# A nanobody against an extracellular solute-binding protein from Pseudomonadota

Target: MPEAITPNWLGVDVYSTVLAYRADKFKDNGPKSWADFWDVKKFPGRRCLRRSPLDTLEQALLADGVPLDKLYPLDVDRAFKSLDKIKPHINIWWTSGAQAMQAIQSGDVDMISTWNGRAQAAKDGGAPVTIVWNQGLYSIEGWGIPKGTPRADAAKQFVRFCADAKRQALLTRTLAYGPTNKKAFETISKERATLLPTAPDNIRDMKLPSPQWWEANRQKVTERFNSWIIS

Starting nanobody, numbered sequentially: QVKLQESGGGLVQPGESLTLSCAVSVRLFNFHRLGWYRQAPGKQREMVASITIIGITNYLDSVKGRFTVSRDNTKNTVKLQMNSLKPEDTAIYYCNARFKDPGEYDDYWGQGTQVTVSS

Co-folded model of the target and the binder:
């Protein structure tokens, strides 16, 4: 398990979209899955989702019972039918990280789909926010370069990205060589690692969205979503 | 709501030192990068010093060796130690915290603190 902790917690541009809820509303009995988030009877409260098909279609499918390892290719019609069920219960469709943070931090909503960094910032600012890593969707910053791109320039950019993550991993190993450095680094890494999407306990229940599926489908799905959200 | 509050500016003589401090309302861990910018009258705002969560620093060439940026994660403060101050260092100094959202940055700024180095 220690070898599954990634050393890139410090801005290797790994982020996630997660469920978060107000603990002053739910204590420890808040929604723990997207099916819970869709269950307005069991979990009453104000809801907030992103005004974008990215991550939202996956969340709708997970709420409808699609297993995490069976998400792709996305069943778009099924996703929109699931979205139809929750749409009347969404109080805010956020369009920026600042808006998402404000919504959960202020208590304007009780549960939210948001980027993990924004949920954590609200919590750090004093809001009683609980982050749910289960069924989170993680991504790597700069994945505008699809996996398997044949171009040498794109391959060089991918290598430089990996080198940055490797440099942070190398710094981790360097600090761990001395007993004092290792102990200090492990303490800092353990404290910080529980707050990162790449922590082993957090990432094991999350999914990397398919960049290939989204590259092929993003435009048409976005057009459908934009028509759907205003209807 | 992220708030940044600078302190420690003032009027000093050439060769003297000042320490700027920036109180941040949320944990510094939440930011990709923290730092200090400055703006002299009639000039563009320029980056003076930055520090990442793992302590990687970057400095404007004209302040290297004289200025030191540091962060205290327990007090949620960012500091700029400014030694051997010169009249050219006269500016409003701004604390900056850069939040990383997917595909974009969201910058937070303090109100600024005046540093004046008399000639």
């Amino acid at each position: 398990m220690p070898e599954a902790i990634t050393p890139n917690w410090l801005g290797v541009d790994v982020y996630s979209t997660v469920l978060a809820y107000r603990a002053d509303k739910f204590k420890d009995n808040g929604p723990k899955s997207w099916a819970d988030f869709w269950d307005v009877k069991k979990f009453p409260g104000r809801r907030c989702l992103r005004r974008s098909p990215l991550d939202t279609l996956e969340q709708a499918l997970l709420a409808d019972g699609v297993p995490l390892d069976k998400l792709y290719p996305l069943d778009v019609d099924r996703a929109f039918k699931s979205l139809d069920k929750i749409k009347p219960h969404i109080n805010i469709w956020w369009t920026s990280g600042a808006q998402a943070m404000q919504a959960i931090q202020s208590g304007d909503v009780d549960m939210i789909s948001t980027w993990n960094g924004r949920a954590q910032a609200a919590k750090d600012g004093g809001a009683p926010v609980t982050i749910v890593w289960n069924q989170g969707l993680y991504s790597i910053e700069g994945w505008g370069i699809p996996k398997g791109t044949p171009r040498a320039d794109a391959a060089k950019q991918f290598v430089r990205f990996c080198a940055d993550a490797k440099r942070q991993a190398l710094l981790t190993r360097t600090l761990a060589y001395g007993p004092t450095n290792k102990k200090a680094f492990e303490t800092i890494s353990k404290e910080r690692a529980t707050l990162l999407p790449t922590a082993p306990d957090n990432i094991r229940d999350m999914k990397l969205p398919s960049p290939q599926w989204w590259e092929a489908n993003r435009q048409k799905v976005t057009e459908r979503f934009n028509s759907w959200i205003i209807s | 709501q992220v708030k940044l509050q600078e302190s420690g500016g003032g009027l000093v003589q050439p060769g003297e030192s000042l320490t700027l401090s920036c109180a941040v309302s949320v944990r510094l861990f939440n930011f990709h990068r923290l730092g200090w910018y400055r703006q002299a009258p009639g000039k563009q705002r320029e980056m003076v010093a930055s520090i990442t969560i793992i302590g990687i620093t970057n400095y404007l060439d004209s302040v290297k060796g004289r200025f030191t940026v540091s962060r205290d994660n327990t007090k949620n403060t960012v500091k700029l130690q400014m030694n051997s101050l010169k009249p050219e260092d006269t500016a409003i100094y701004y604390c900056n915290a850069r939040f990383k959202d997917p595909g974009e940055y969201d910058d937070y700024w303090g109100q600024g603190t005046q540093v004046t180095v008399s000639s």

All structures and binding outcomes here are computed predictions, not laboratory measurements.

## The CDR1 and CDR2 contacts

Round 1 changes the binder's F to Y at position 29, N to D at 30, G to S at 55 and I to E at 56. Predicted binding is improved, and this becomes the template, the best design so far and the basis for further changes. In a shifted pose, Y29 lies against target R192 as F29 did, while S55 and E56 make little or no contact. D30 trades a hydrogen bond to target D124 for a salt bridge with target R192, which may outweigh sitting near D124's like charge.

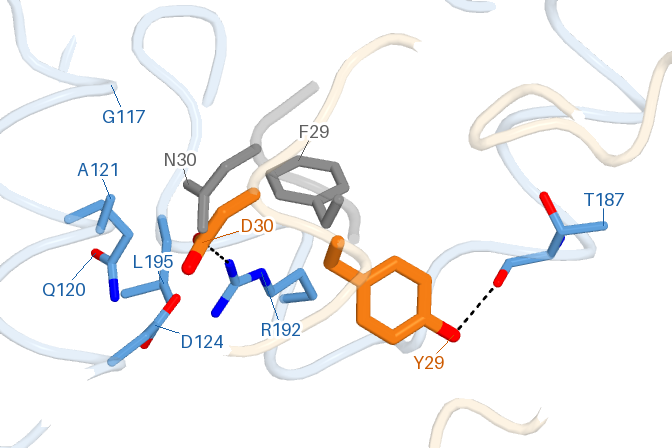
N to D at 30 and F to Y at 29 near target D124 and R192, with old side chains gray, new ones orange and target residues blue. Here and below, any dashes link polar atoms that lie close in one sampled model; the text follows the consensus of the predictions, so the two can differ.

## CDR3 around target W115 and R118

Round 2 changes F to L at position 99 and D to E at both 101 and 106. This is expected to hurt badly, and the binder cannot be placed reliably. In the template, F99 rests on target G117, R118 and A121, and both aspartates pair with R118. Glutamate keeps the charge, so its extra length or the lost ring may be responsible.

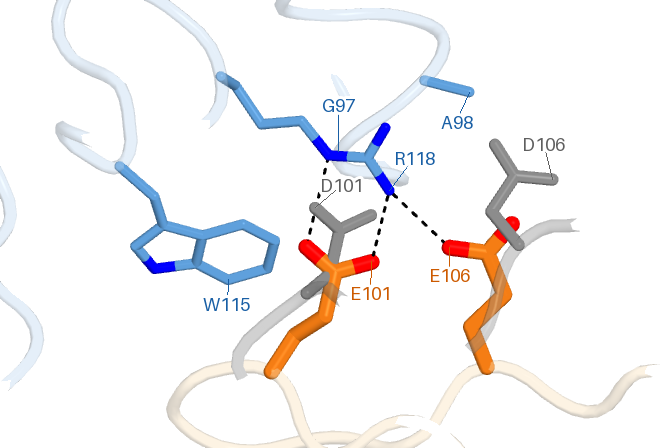
D to E at 101 and 106, with target W115 and R118.

Round 3 changes Y to S at position 29, I to N at 54 and D to Y at 101. Predicted binding is sharply reduced, with no dependable pose. Tyrosine cannot replace D101's salt bridge to target R118, and the smaller or more polar residues probably weaken packing on target R192, T180 and A184.

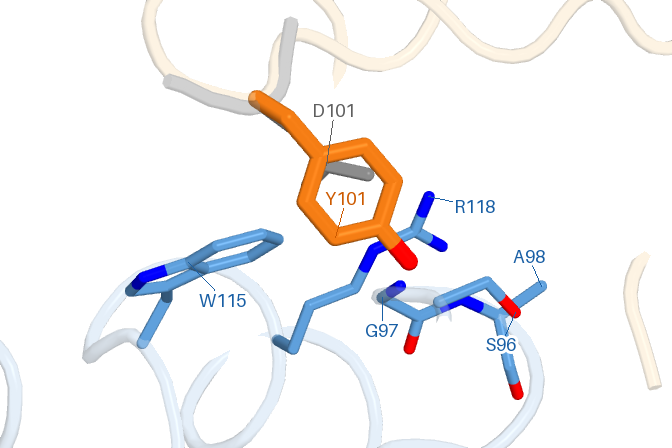
D to Y at 101, overlaid on the earlier pose, near target W115 and R118.

Round 4 changes I to P at position 54, E to G at 56, P to S at 102 and D to Y at 106. The set is predicted to be strongly deleterious and leaves the pose uncertain. Likely costs are the P102 ring, which sits against target Y15 and W115, and the D106 charge facing target R118.

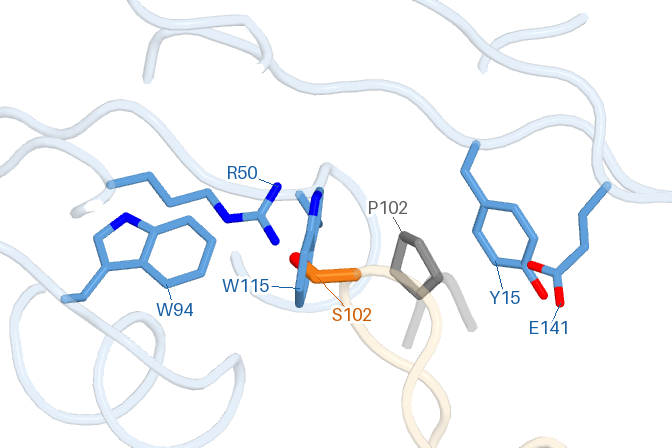
P to S at 102, overlaid on the earlier pose, near target Y15 and W115.

Round 5 changes V to T at position 26, D to W at 30, F to S at 99 and D to E at 101. The variant is far inferior by the computed score and has no trustworthy placement. Tryptophan cannot form D30's salt bridge with target R192, and serine offers little of F99's packing surface.

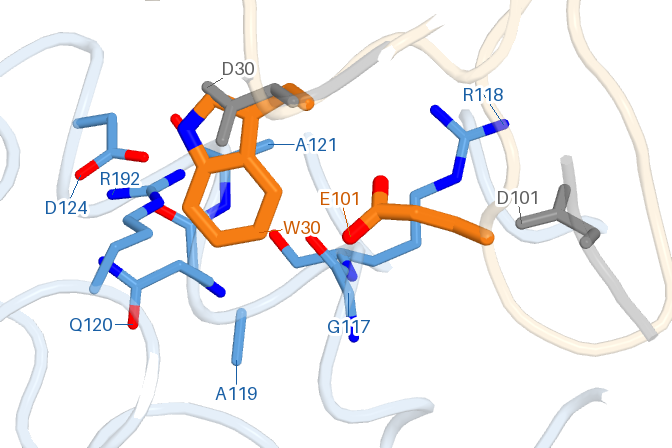
D to W at 30 and D to E at 101, overlaid on the earlier pose, near target R118, D124 and R192.

Round 6 changes only D to P at position 101. Predicted binding falls steeply, and no clear pose emerges. D101 lies against target W115 while pairing with target R118. Proline removes that charge but also constrains the backbone, so either effect could matter.

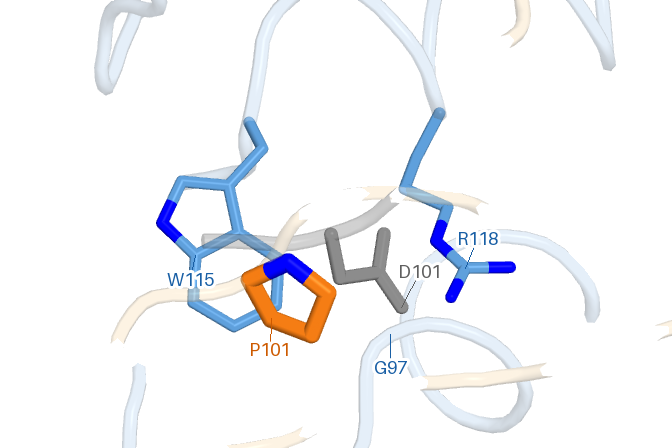
D to P at 101, with target G97, W115 and R118.

Round 7 changes I to Y at position 53, S to R at 55 and F to Y at 99. Together they are expected to hurt greatly, leaving the placement unresolved. Binder I53 and S55 have no stable target contact to lose. The site holding F99 may have no room for a hydroxyl, though the bulkier CDR2 could also interfere.

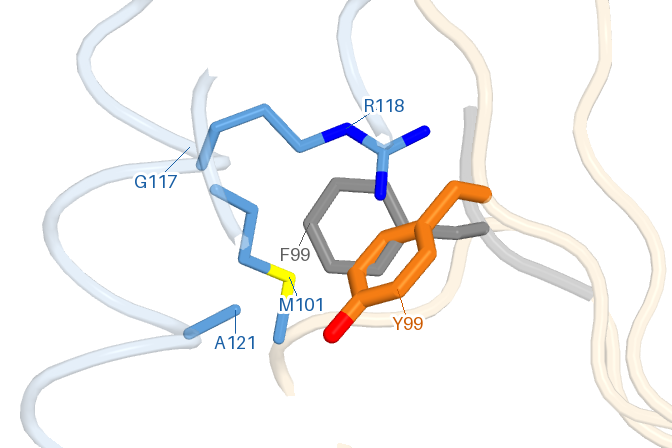
F to Y at 99, with target M101, G117, R118 and A121.

## CDR1 along target A121, D124 and R192

Round 8 changes only V to N at position 26. This is predicted to be beneficial, and N26 joins the template. Valine only grazes target G125, whereas asparagine hydrogen-bonds to the backbone of target A121. A short amide apparently suits this spot because it can reach a main-chain partner.

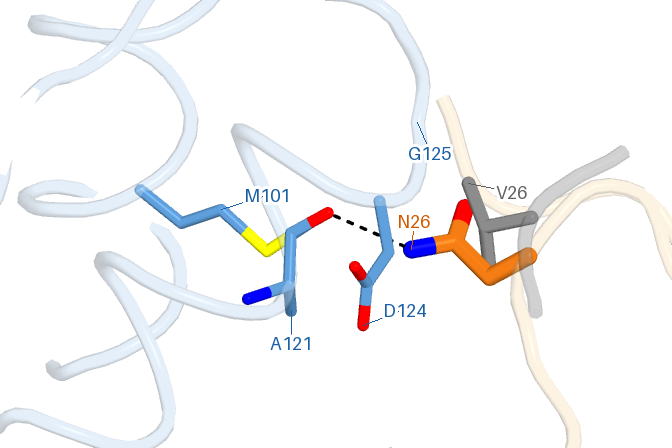
V to N at 26, with target A121, D124 and G125.

Round 9 changes N to F at position 26, R to H at 27 and P to E at 102. Predicted binding is much reduced, without a reliable pose. Phenylalanine cannot make N26's hydrogen bond, and histidine may fit target D124 less well than R27. Glutamate replaces a ring suited to target Y15 and W115 with a charge.

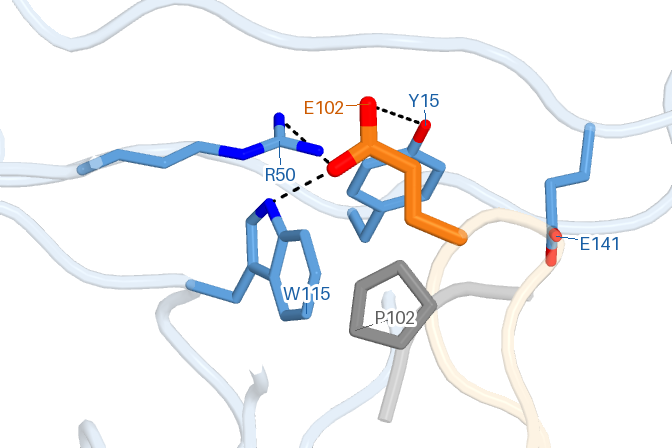
P to E at 102, with target Y15, W115 and E141.

Round 10 changes N to Y at position 26, Y to Q at 29 and E to Y at 56. The result is far inferior by the computed score. Y26 gives up the bond to target A121 but bonds to target Q105 and lies against A121 and G125, while binder R27 gains a salt bridge with target D124. Q29 keeps a backbone bond to target R192 but loses the one Y29 now makes to target T187. Position 56 stays out of contact. These exchanges do not readily explain so large a drop.

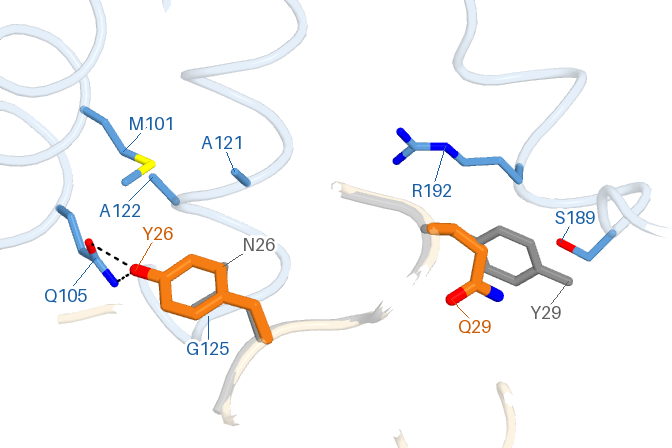
N to Y at 26 and Y to Q at 29, with target Q105, A121 and R192.

Round 11 changes Y to W at position 29, D to G at 30 and G to S at 103. The combination is expected to hurt considerably. The pose shifts, and W29 rests on target D124 and R192 without Y29's hydrogen bonds. S103 retains the backbone bond to target E141. G30 merely brushes target T174, so losing the salt bridge to R192 is a plausible cost.

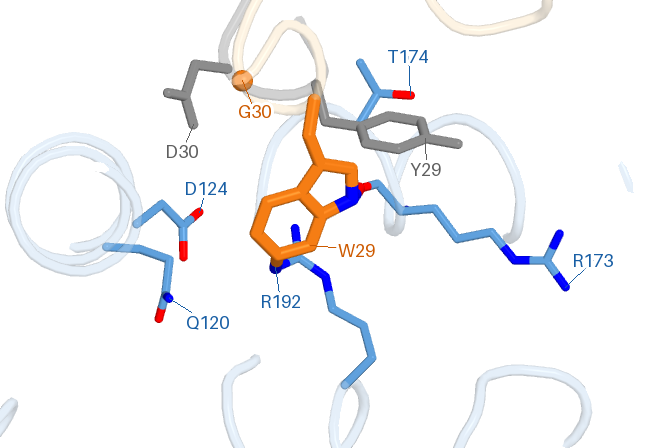
Y to W at 29 and D to G at 30 near target D124 and R192, with the old binder overlaid on the new pose.

Round 12 changes Y to L at position 29, D to K at 30, D to G at 101 and Y to I at 108. These are predicted to be highly deleterious, and the pose is undetermined. The acids facing target R192 and R118 both disappear, and K30 could repel R192. The tyrosine hydroxyls go too.

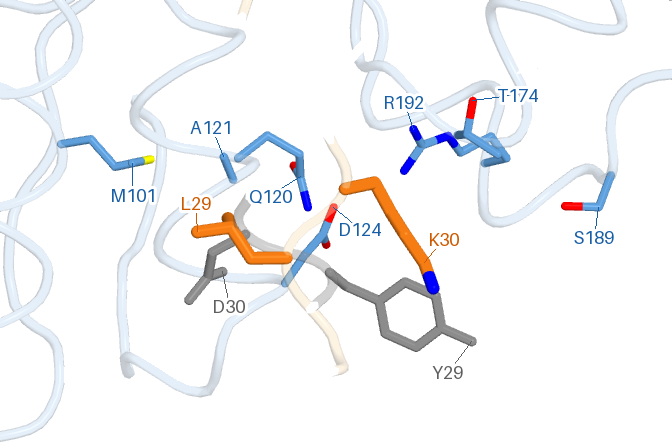
Y to L at 29 and D to K at 30, with target D124 and R192.

## Contacts across the three loops

Round 13 changes R to Y at position 27, I to M at 54 and P to S at 102. Predicted binding is greatly reduced, with no convincing placement. The template residues touch target D124, A184 and the Y15/W115 pair, respectively. Loss of proline is shared with rounds 4 and 9, making it a reasonable suspect.

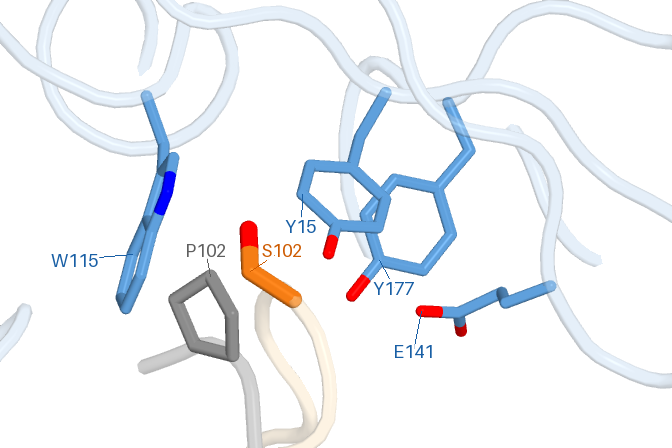
P to S at 102, with target Y15, W115 and Y177.

Round 14 changes I to F at position 54, F to M at 99, K to R at 100 and D to Y at 106. This is expected to hurt substantially. In a shifted pose, F54 meets target R167 and L170, M99 meets target M101 and R118, and R100 pairs with target D13 as well as E141. However, Y106 rests on target A98 without a salt bridge to R118, and binder D30 loses target A121, D124 and R192. The new contacts apparently cannot compensate.

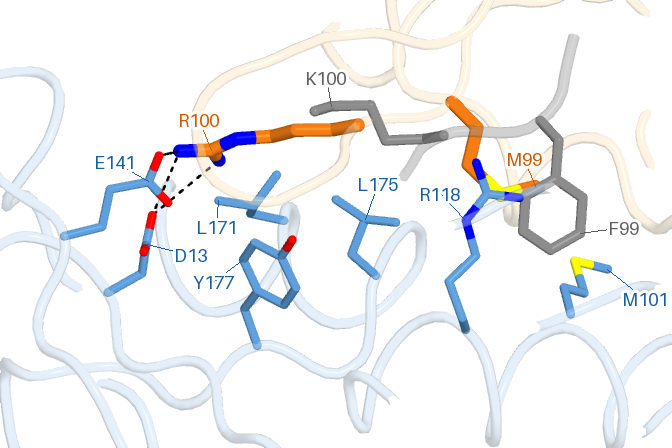
K to R at 100 and F to M at 99, with target D13, M101, R118 and E141.

Round 15 changes G to R at position 103, D to G at 106 and Y to F at 108. The variant is much inferior by the computed score and lacks a credible pose. The side-chain groups through which D106 and Y108 engage target R118 are gone, and arginine may crowd the loop where G103's backbone bonds to target E141.

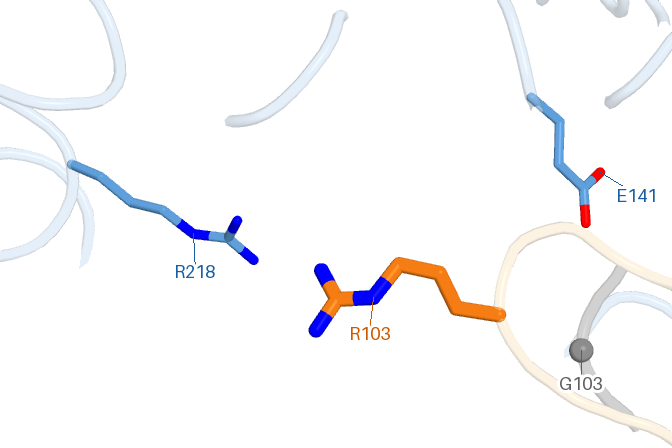
G to R at 103, with target E141 and R218.

Round 16 changes R to K at position 27, I to A at 54 and Y to I at 108. The set is expected to help and is carried into the template. K27 stays against target D124, A54 only skims target N181 and A184, and I108 loses the hydrogen bond to target R118. The pose shifts, moving binder F99 from target G117 toward M101 and settling binder D106 against R118. The gain may come from this reseating, and the Y108 bond appears dispensable.

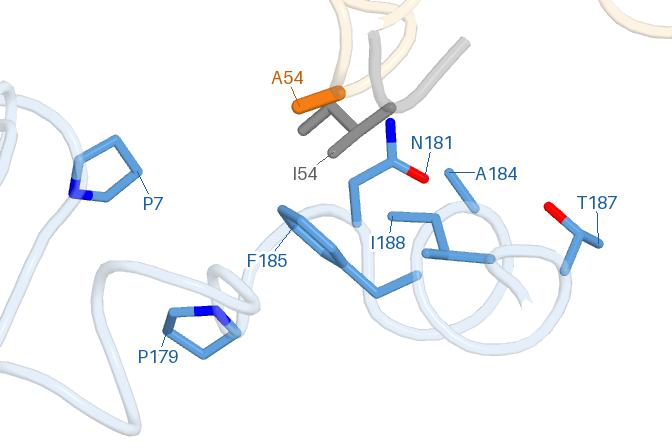
I to A at 54, with target N181 and A184.

Round 17 changes N to S at position 26, D to N at 30, F to N at 99 and D to W at 106. Predicted binding is heavily reduced. The binder adopts a different pose, with S26 and W106 out of steady contact and N99 only grazing target R118. N30 moves to target A98 and R118. Losing two salt bridges and the F99 ring together probably undoes the original fit.

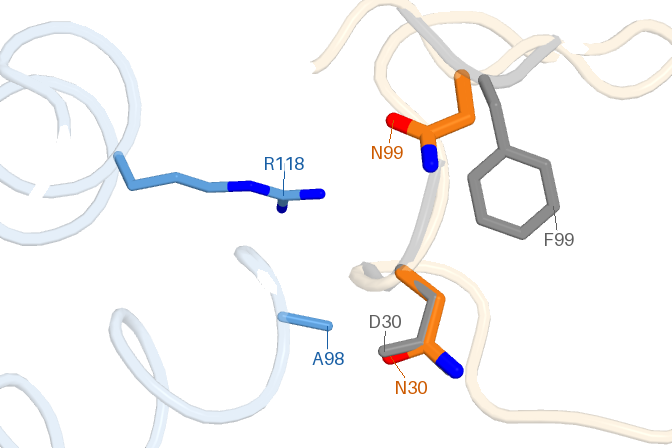
D to N at 30 and F to N at 99 near target A98 and R118, with the old binder overlaid on the new pose.

## The whole interface

The round 16 design is the best overall, with a confidently modelled interface and predicted binding far above the start. It combines N26, K27, Y29, D30, A54, S55, E56 and I108.

Final nanobody: QVKLQESGGGLVQPGESLTLSCAVSNKLYDFHRLGWYRQAPGKQREMVASITIASETNYLDSVKGRFTVSRDNTKNTVKLQMNSLKPEDTAIYYCNARFKDPGEYDDIWGQGTQVTVSS

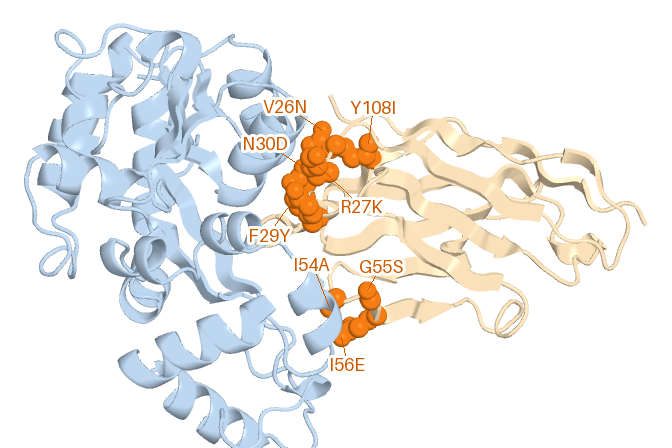
The final complex, with the target pale blue, the binder pale orange and side chains that differ from the start as orange spheres.

The predictions favor short acids facing the target's arginines: binder D101 and D106 at R118, and binder D30 at R192. They favor rings for packing, with F99 on target M101, R118 and A121, P102 on target Y15 and W115, and Y29 on target R192. A small amide at binder position 26 reaches the target A121 backbone, K27 lies against target D124, and K100 pairs with target D13. Binder positions 54 and 108 can do without bulky or hydrogen-bonding contacts, respectively.

The predictions argue against removing those acids, lengthening the CDR3 pair, replacing F99 or P102, or trading these contacts for more numerous ones elsewhere. Only N at 26 and P at 101 are tested alone, so the other preferences are inferred from grouped changes and modelled contacts.